A glutamate on a helix of the small ribosomal subunit protein bS20, from an Alphaproteobacteria bacterium, sat between two loops of the starting nanobody and accepted hydrogen bonds from both.

Target sequence: MANLLQSKKRIRANARRAEVNKSRKSRIRTFVKNVELALESGNAEEASAALKAAQPELMRGVTKGVMHKKTASRKVSRLAKRVKALSA

Starting nanobody: EVQLVESGGGLVQAGGSLRLSCAASGFTFSRYFMYWYRQAPGKEREWVAAIFSLGNTGYADSVKGRFTISRDNSKNTVYLQMNSLKPEDTAVYYCNVYARVRGGPLESYWGQGTQVTVSS

In silico complex, binder last:
Amino acid sequence: MANLLQSKKRIRANARRAEVNKSRKSRIRTFVKNVELALESGNAEEASAALKAAQPELMRGVTKGVMHKKTASRKVSRLAKRVKALSA
Amino acid sequence: EVQLVESGGGLVQAGGSLRLSCAASGFTFSRYFMYWYRQAPGKEREWVAAIFSLGNTGYADSVKGRFTISRDNSKNTVYLQMNSLKPEDTAVYYCNVYARVRGGPLESYWGQGTQVTVSS
């Protein structure tokens, strides 16, 4: 009979990793939301600053494996286009 | 030159409250959003809260409902009211701004930090 204790130990370890990744995804969403809030204000300088703050958080998500590189790059590009439009 | 100076840190028991201040100078304070970050020993610095020029705010999930960020543009100061403090909130707290000075590039500026210690 398999050691049930070892199986439960592995299940708990997997759950802890999932919680860390969920937290990392939540932080990324928050920084993206901060760019969205700055865009709503119409303040181009503030929107540029919010995007500059969000970029390293998106890249950290790629480094930690919770976001694909192409997904992060596309999100940065789309946000940058919207920020630039405020300056036009 | 841009300066950010945090104050108000200290030792507090779990369940207690502290109010942090960040006095800012060297840029047009009212034009920019301000962030609070924190860093516990041996851990990565983590974002805590933001306040934007129009007064809208954002919070990390871990502090939502317990912390309130505010600003007073007449005093060039950002505040962080911290209630229901937990030992997990123990960290050095930093304020941060991304600002442009005299048409220069956007740059990140940080204060020296203020220590918050929450004992159980």

That glutamate was the target's E46, and around it lay the acidic E45 and a nonpolar surface formed by F31, L37, A38, A49, A50 and A53. All structures and outcomes here were computed, with no measurements behind them. Each step was compared with the template, the best design up to that point.

## Step 1: G58R and Y98A

G58R with Y98A was predicted to be detrimental to binding, relative to the template. In CDR3, Y98 had rested against target A49, K52 and A53, while G58 in CDR2 had no steady partner. The variant could not be placed reliably, and either change could have been responsible.

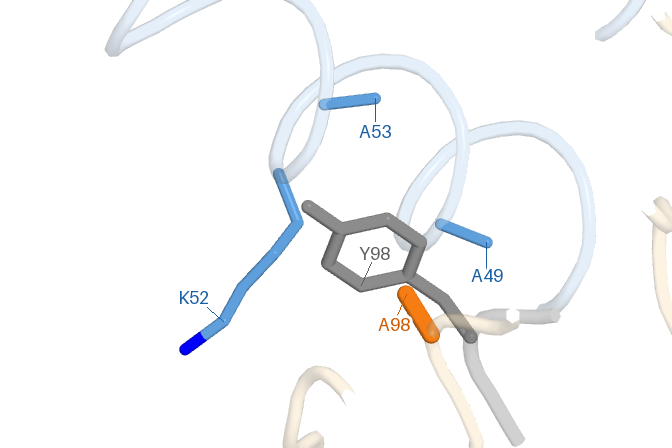
Y98A is shown with target A49, K52 and A53, with the old side chain gray, the new one orange and target residues blue. Only one of the repeated predictions is pictured each time, with dashes for its possible hydrogen bonds; only those that persist from model to model count as bonds in the text.

## Step 2: Y98W

Y98W appeared beneficial to predicted binding and entered the template. Tryptophan met the same target residues, A49, K52 and A53, and its larger ring probably covered them more fully. Hydrogen bonds also formed from binder R45 to target R27 and from binder S53 to target N43.

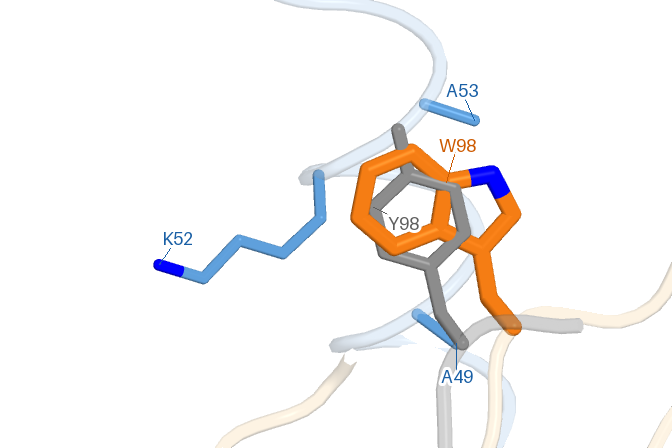
Y98W is shown with target A49, K52 and A53.

## Step 3: T57R and L106F

With T57R and L106F, the complex was expected to be far looser than the template's. Binder T57 had only grazed target L37, whereas L106 in CDR3 lay against target S48, A49 and K52. No dependable pose emerged; either larger side chain might have crowded the interface.

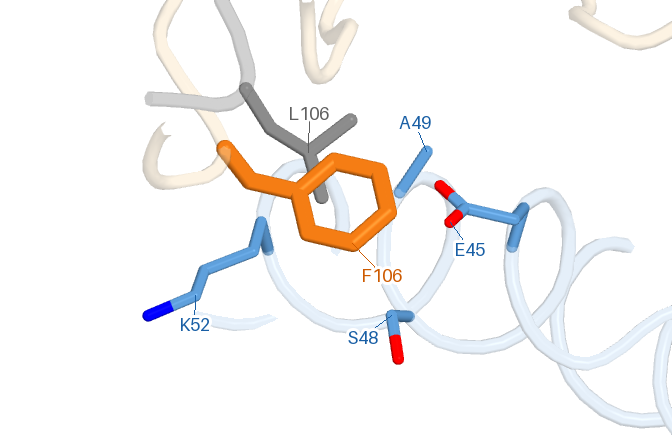
L106F is shown with target E45, S48, A49 and K52.

## Step 4: Y32K

Y32K was predicted to weaken binding relative to the template. The CDR1 tyrosine had leaned on target E45. Lysine offered an opposite charge but gave no trustworthy pose, suggesting that the ring's broad surface mattered more.

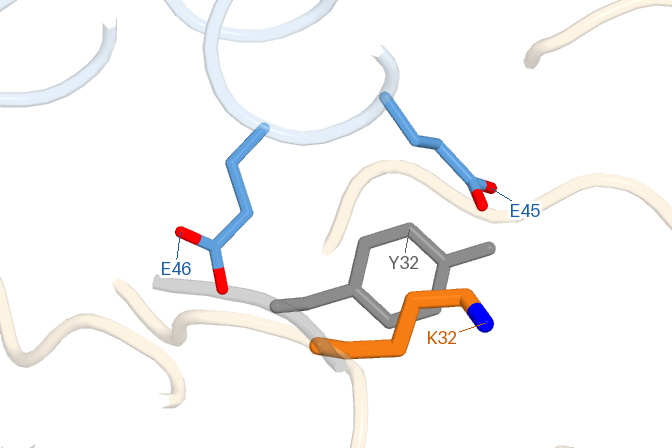
Y32K is shown with target E45 and E46.

## Step 5: L106R

L106R appeared strongly detrimental to modelled binding. Leucine had covered target S48, A49 and K52. Arginine's placement was uncertain, but a charged group plausibly suited this spot less well than a compact nonpolar one.

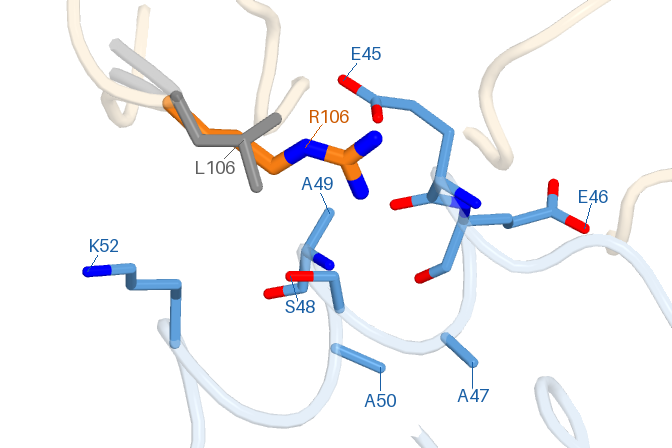
L106R is laid onto the template's pose, near target E45, S48, A49 and K52.

## Step 6: Y32R and F52N

The complex bearing Y32R and F52N was computed to be looser than the template's. Binder R32 formed a salt bridge with target E45, but N52 in CDR2 only brushed target L37 and E46, where phenylalanine had covered both, along with N34 and A38. Lost packing may have outweighed the new charge pair, although the two effects were not separated.

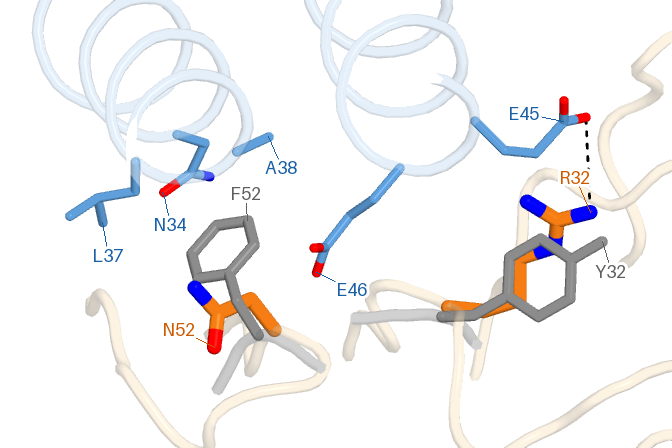
F52N and Y32R are shown with target N34, L37, A38, E45 and E46.

## Step 7: R31H and F33R

R31H with F33R was predicted to bind far less well than the template. In CDR1, R31 had made a backbone hydrogen bond to target N43, and F33 had nestled against target E46, A49 and A50. Burying a charge beside alanines could have been costly, but the paired changes and an uncertain pose left the cause open.

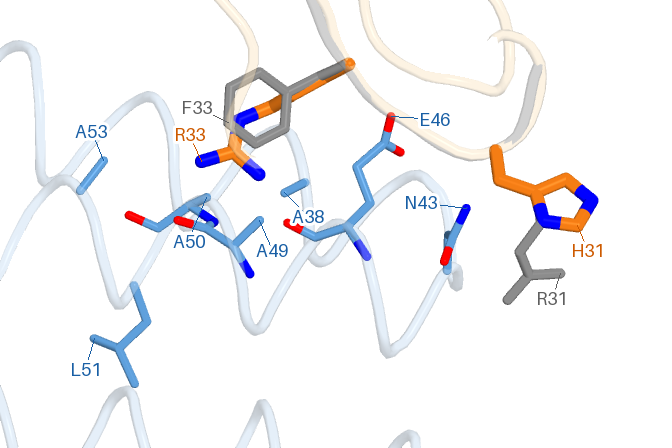
F33R and R31H are laid onto the template's pose, near target N43, E46, A49 and A50.

## Step 8: F33W

F33W appeared highly damaging to predicted binding. Besides packing, binder F33 had made a backbone hydrogen bond to target E46. The tryptophan variant found no convincing pose, perhaps because so close an approach left no room for a second ring.

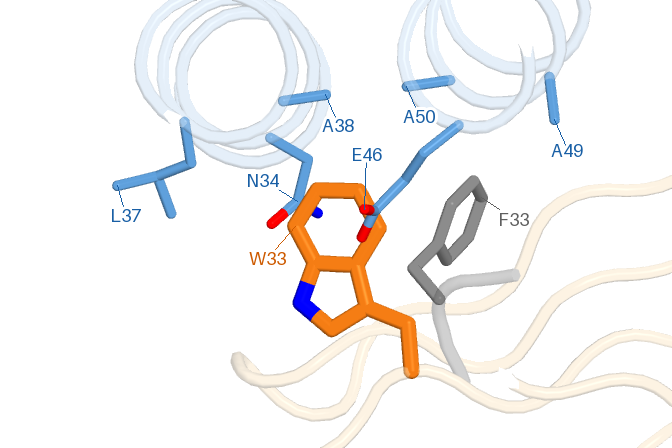
F33W is shown with target N34, L37, A38, E46, A49 and A50.

## Step 9: Y32K and L54G

With Y32K and L54G, the modelled complex was looser than the template's. Binder K32 formed salt bridges with target E45 and E46, while G54 lost leucine's contact with target S41. As in step 6, new charge pairs did not guarantee improvement, possibly because exposed charges are already well served by water.

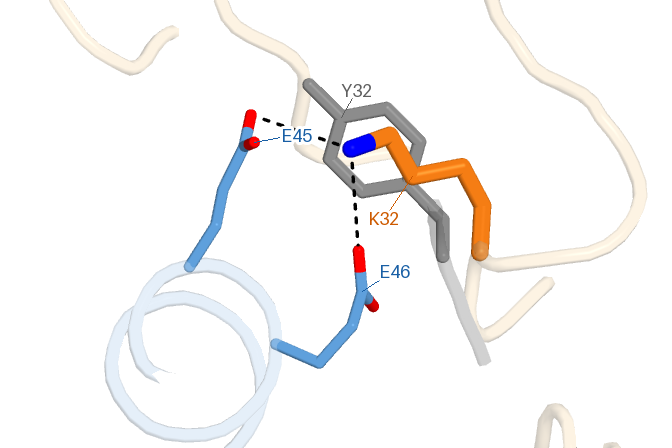
Y32K is shown with target E45 and E46.

## Step 10: R100K

R100K was expected to impair binding relative to the template. In CDR3, arginine had both lain against target E45 and formed a salt bridge with it. Lysine kept the charge but yielded no reliable pose, hinting that arginine's reach or flat guanidinium group mattered.

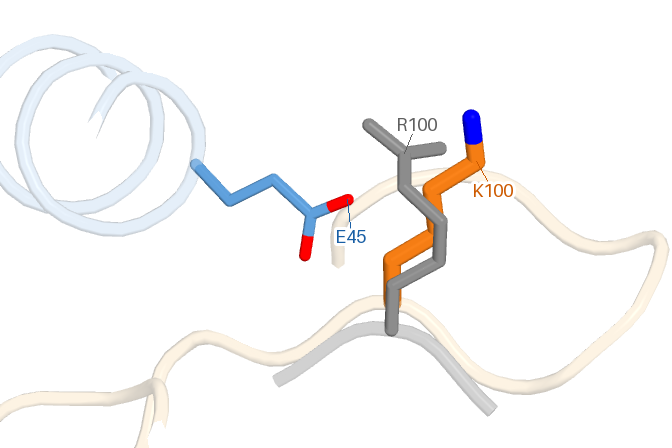
R100K is shown with target E45.

## Step 11: F52L and G58Q

F52L with G58Q appeared favorable for computed binding, and both joined the template. Binder L52 kept a nonpolar contact with target L37, though it touched less than phenylalanine had, and binder Q58 reached target T30, which glycine had not. Nearby CDR1 contacts also shifted, and neither change could be credited alone.

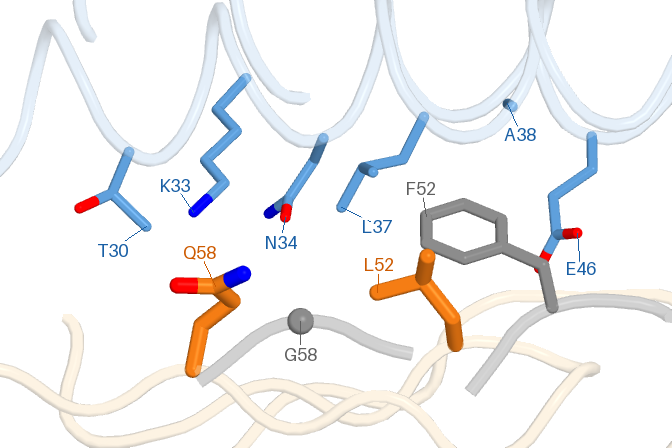
F52L and G58Q are shown with target T30, N34, L37, A38 and E46.

## Step 12: S53E

The complex bearing S53E was predicted to be much looser than the template's. This CDR2 serine had held target E46 through backbone and side-chain hydrogen bonds. No clear pose resulted, but glutamate removed the hydroxyl donor and probably brought two negative charges together.

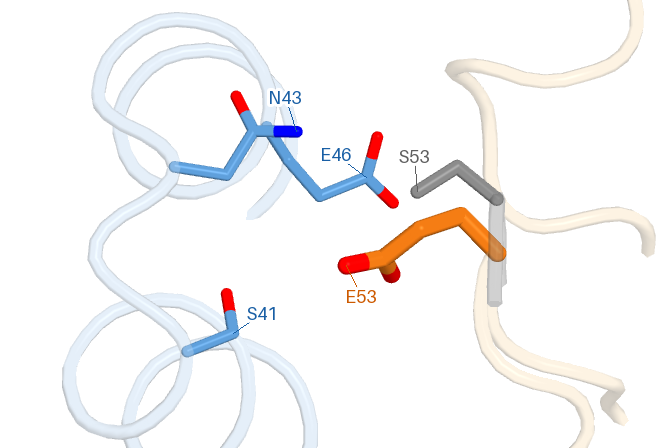
S53E is shown with target S41, N43 and E46.

## Step 13: R31Y and Y35R

R31Y with Y35R was modelled as severely detrimental to binding, relative to the template. Binder R31 had touched target E45, and binder Y35 had rested on target F31 and A53. The pair removed a charge near an acid and added one by a nonpolar patch; without a secure pose, either remained suspect.

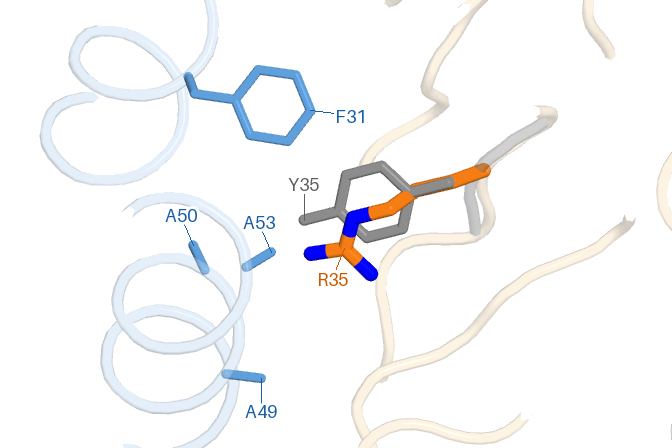
Y35R is laid onto the template's pose, near target F31, A49, A50 and A53.

## Step 14: L52I and W98D

L52I with W98D appeared very harmful to predicted binding. Binder L52 had contacted target L37, and binder W98 had covered target A49, K52 and A53. Trading that ring for a small acid seemed the likelier cause, but it was not tested alone and the pose was unresolved.

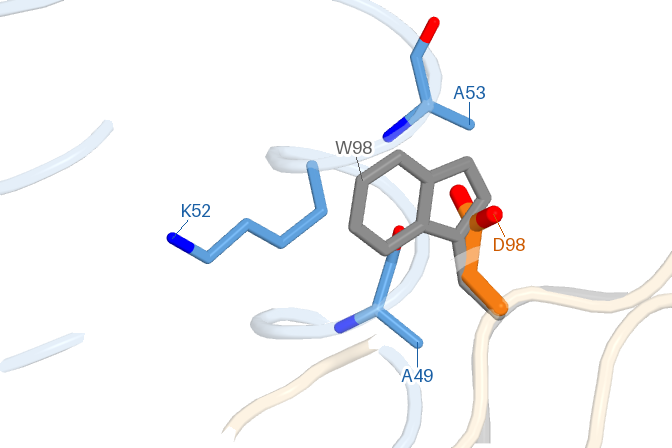
W98D is laid onto the template's pose, near target A49, K52 and A53.

## Step 15: F33L

With F33L, the complex was expected to be far tighter, and the change entered the template. Leucine kept the backbone hydrogen bond to target E46 and the packing on N34 and A50, exchanging target A38 for A49. Binder L52 now reached target A38, and binder N56 met target L37, although two polar framework contacts disappeared. The smaller side chain may have let the loops settle more snugly.

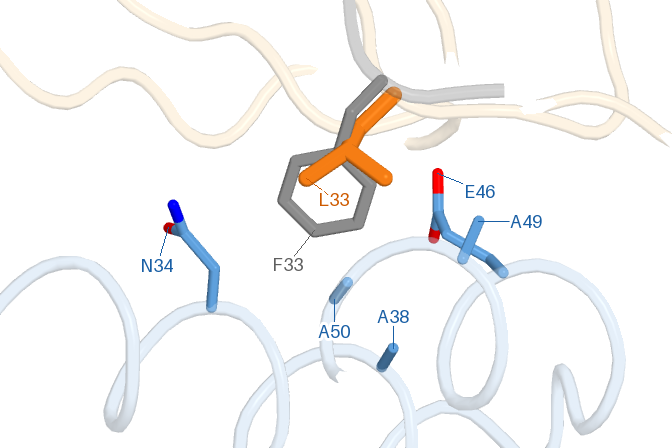
F33L is shown with target N34, A38, E46, A49 and A50.

## Step 16: L52N

L52N was predicted to weaken binding greatly relative to the template. Asparagine still touched target L37 and hydrogen-bonded to its backbone, but lost leucine's contacts with target A38 and E46. The new bond apparently did not repay putting a polar amide on a largely nonpolar patch.

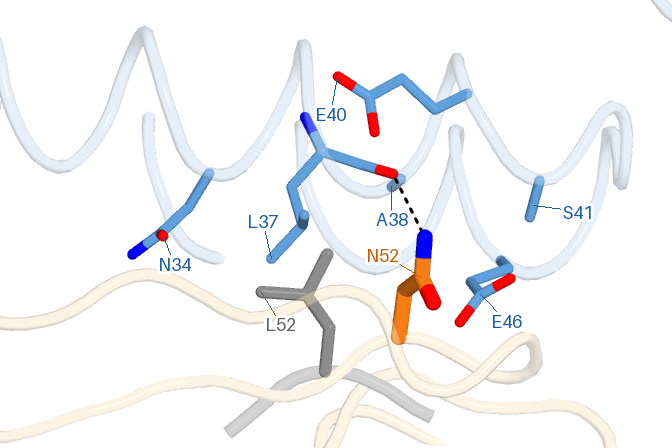
L52N is shown with target N34, L37, A38 and E46.

## Step 17: Y35V

Y35V appeared sharply detrimental to modelled binding. Tyrosine had spanned target F31 and A53, whereas valine made no lasting contact. Though nonpolar, it was probably too short to reach them.

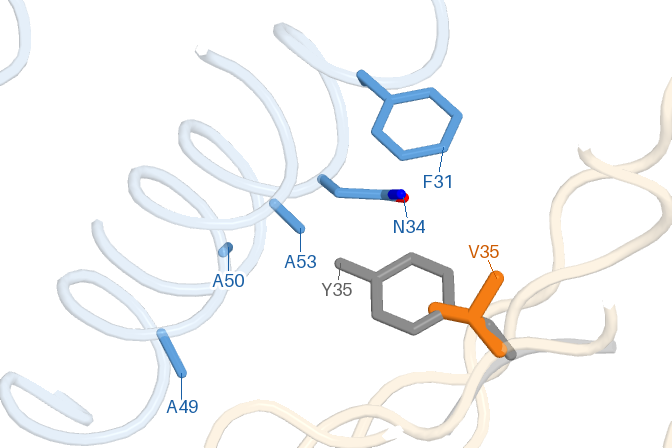
Y35V is shown with target F31, N34, A49, A50 and A53.

## Step 18: L106R

The complex bearing L106R, now made on the updated template, was computed to be much looser. Arginine retained leucine's partners and added a salt bridge to target E45 and a hydrogen bond to target S48, while binder R31 and R100 lost their packing against that glutamate. The contacts alone did not explain so large a drop; partly burying a charge may have contributed.

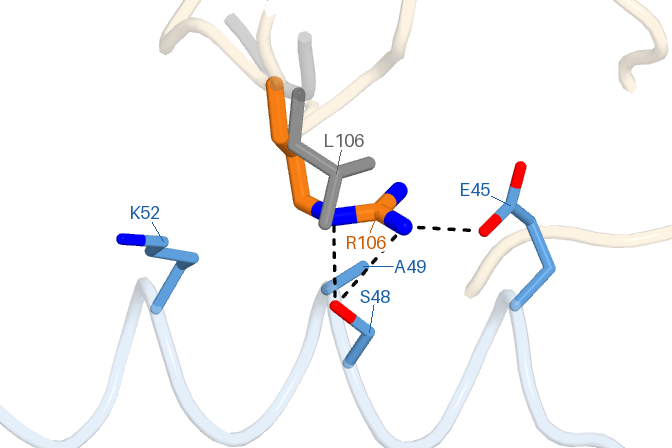
L106R is shown with target E45, S48, A49 and K52.

## Step 19: L106V

L106V was predicted to be roughly neutral for binding, and the template kept leucine. Valine held on to target A49 and K52 while losing S48, suggesting that a smaller nonpolar side chain supplied most of what was needed.

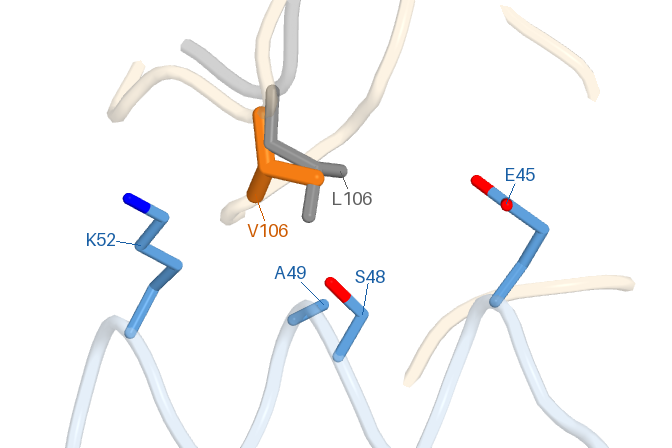
L106V is shown with target E45, S48, A49 and K52.

## The final design

The best design came from step 15 and carried F33L, F52L, G58Q and Y98W. It was predicted to bind far better than the start, with a confidently modelled interface.

Final nanobody: EVQLVESGGGLVQAGGSLRLSCAASGFTFSRYLMYWYRQAPGKEREWVAAILSLGNTQYADSVKGRFTISRDNSKNTVYLQMNSLKPEDTAVYYCNVWARVRGGPLESYWGQGTQVTVSS

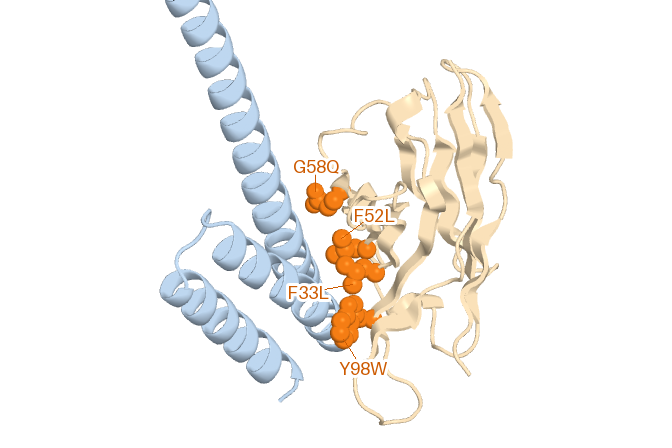
The final complex is shown with the target pale blue, the binder pale orange and the side chains that differ from the start as orange spheres.

Over the target's nonpolar surface, the predictions favored binder side chains of well-matched size: tryptophan at 98, tyrosine at 35, leucine rather than an aromatic at 33, and leucine or valine at 106. Leucine at 52 was favored in company with glutamine at 58. At the acidic pair, they preferred binder S53 hydrogen-bonding to target E46, and binder Y32 and R100 against target E45.

On the binder, they argued against extra bulk at 33, a short side chain at 35, asparagine at 52, an acid at 53, lysine at 32 or 100, and arginine at 106. Overall, they favored closely fitted packing over added salt bridges.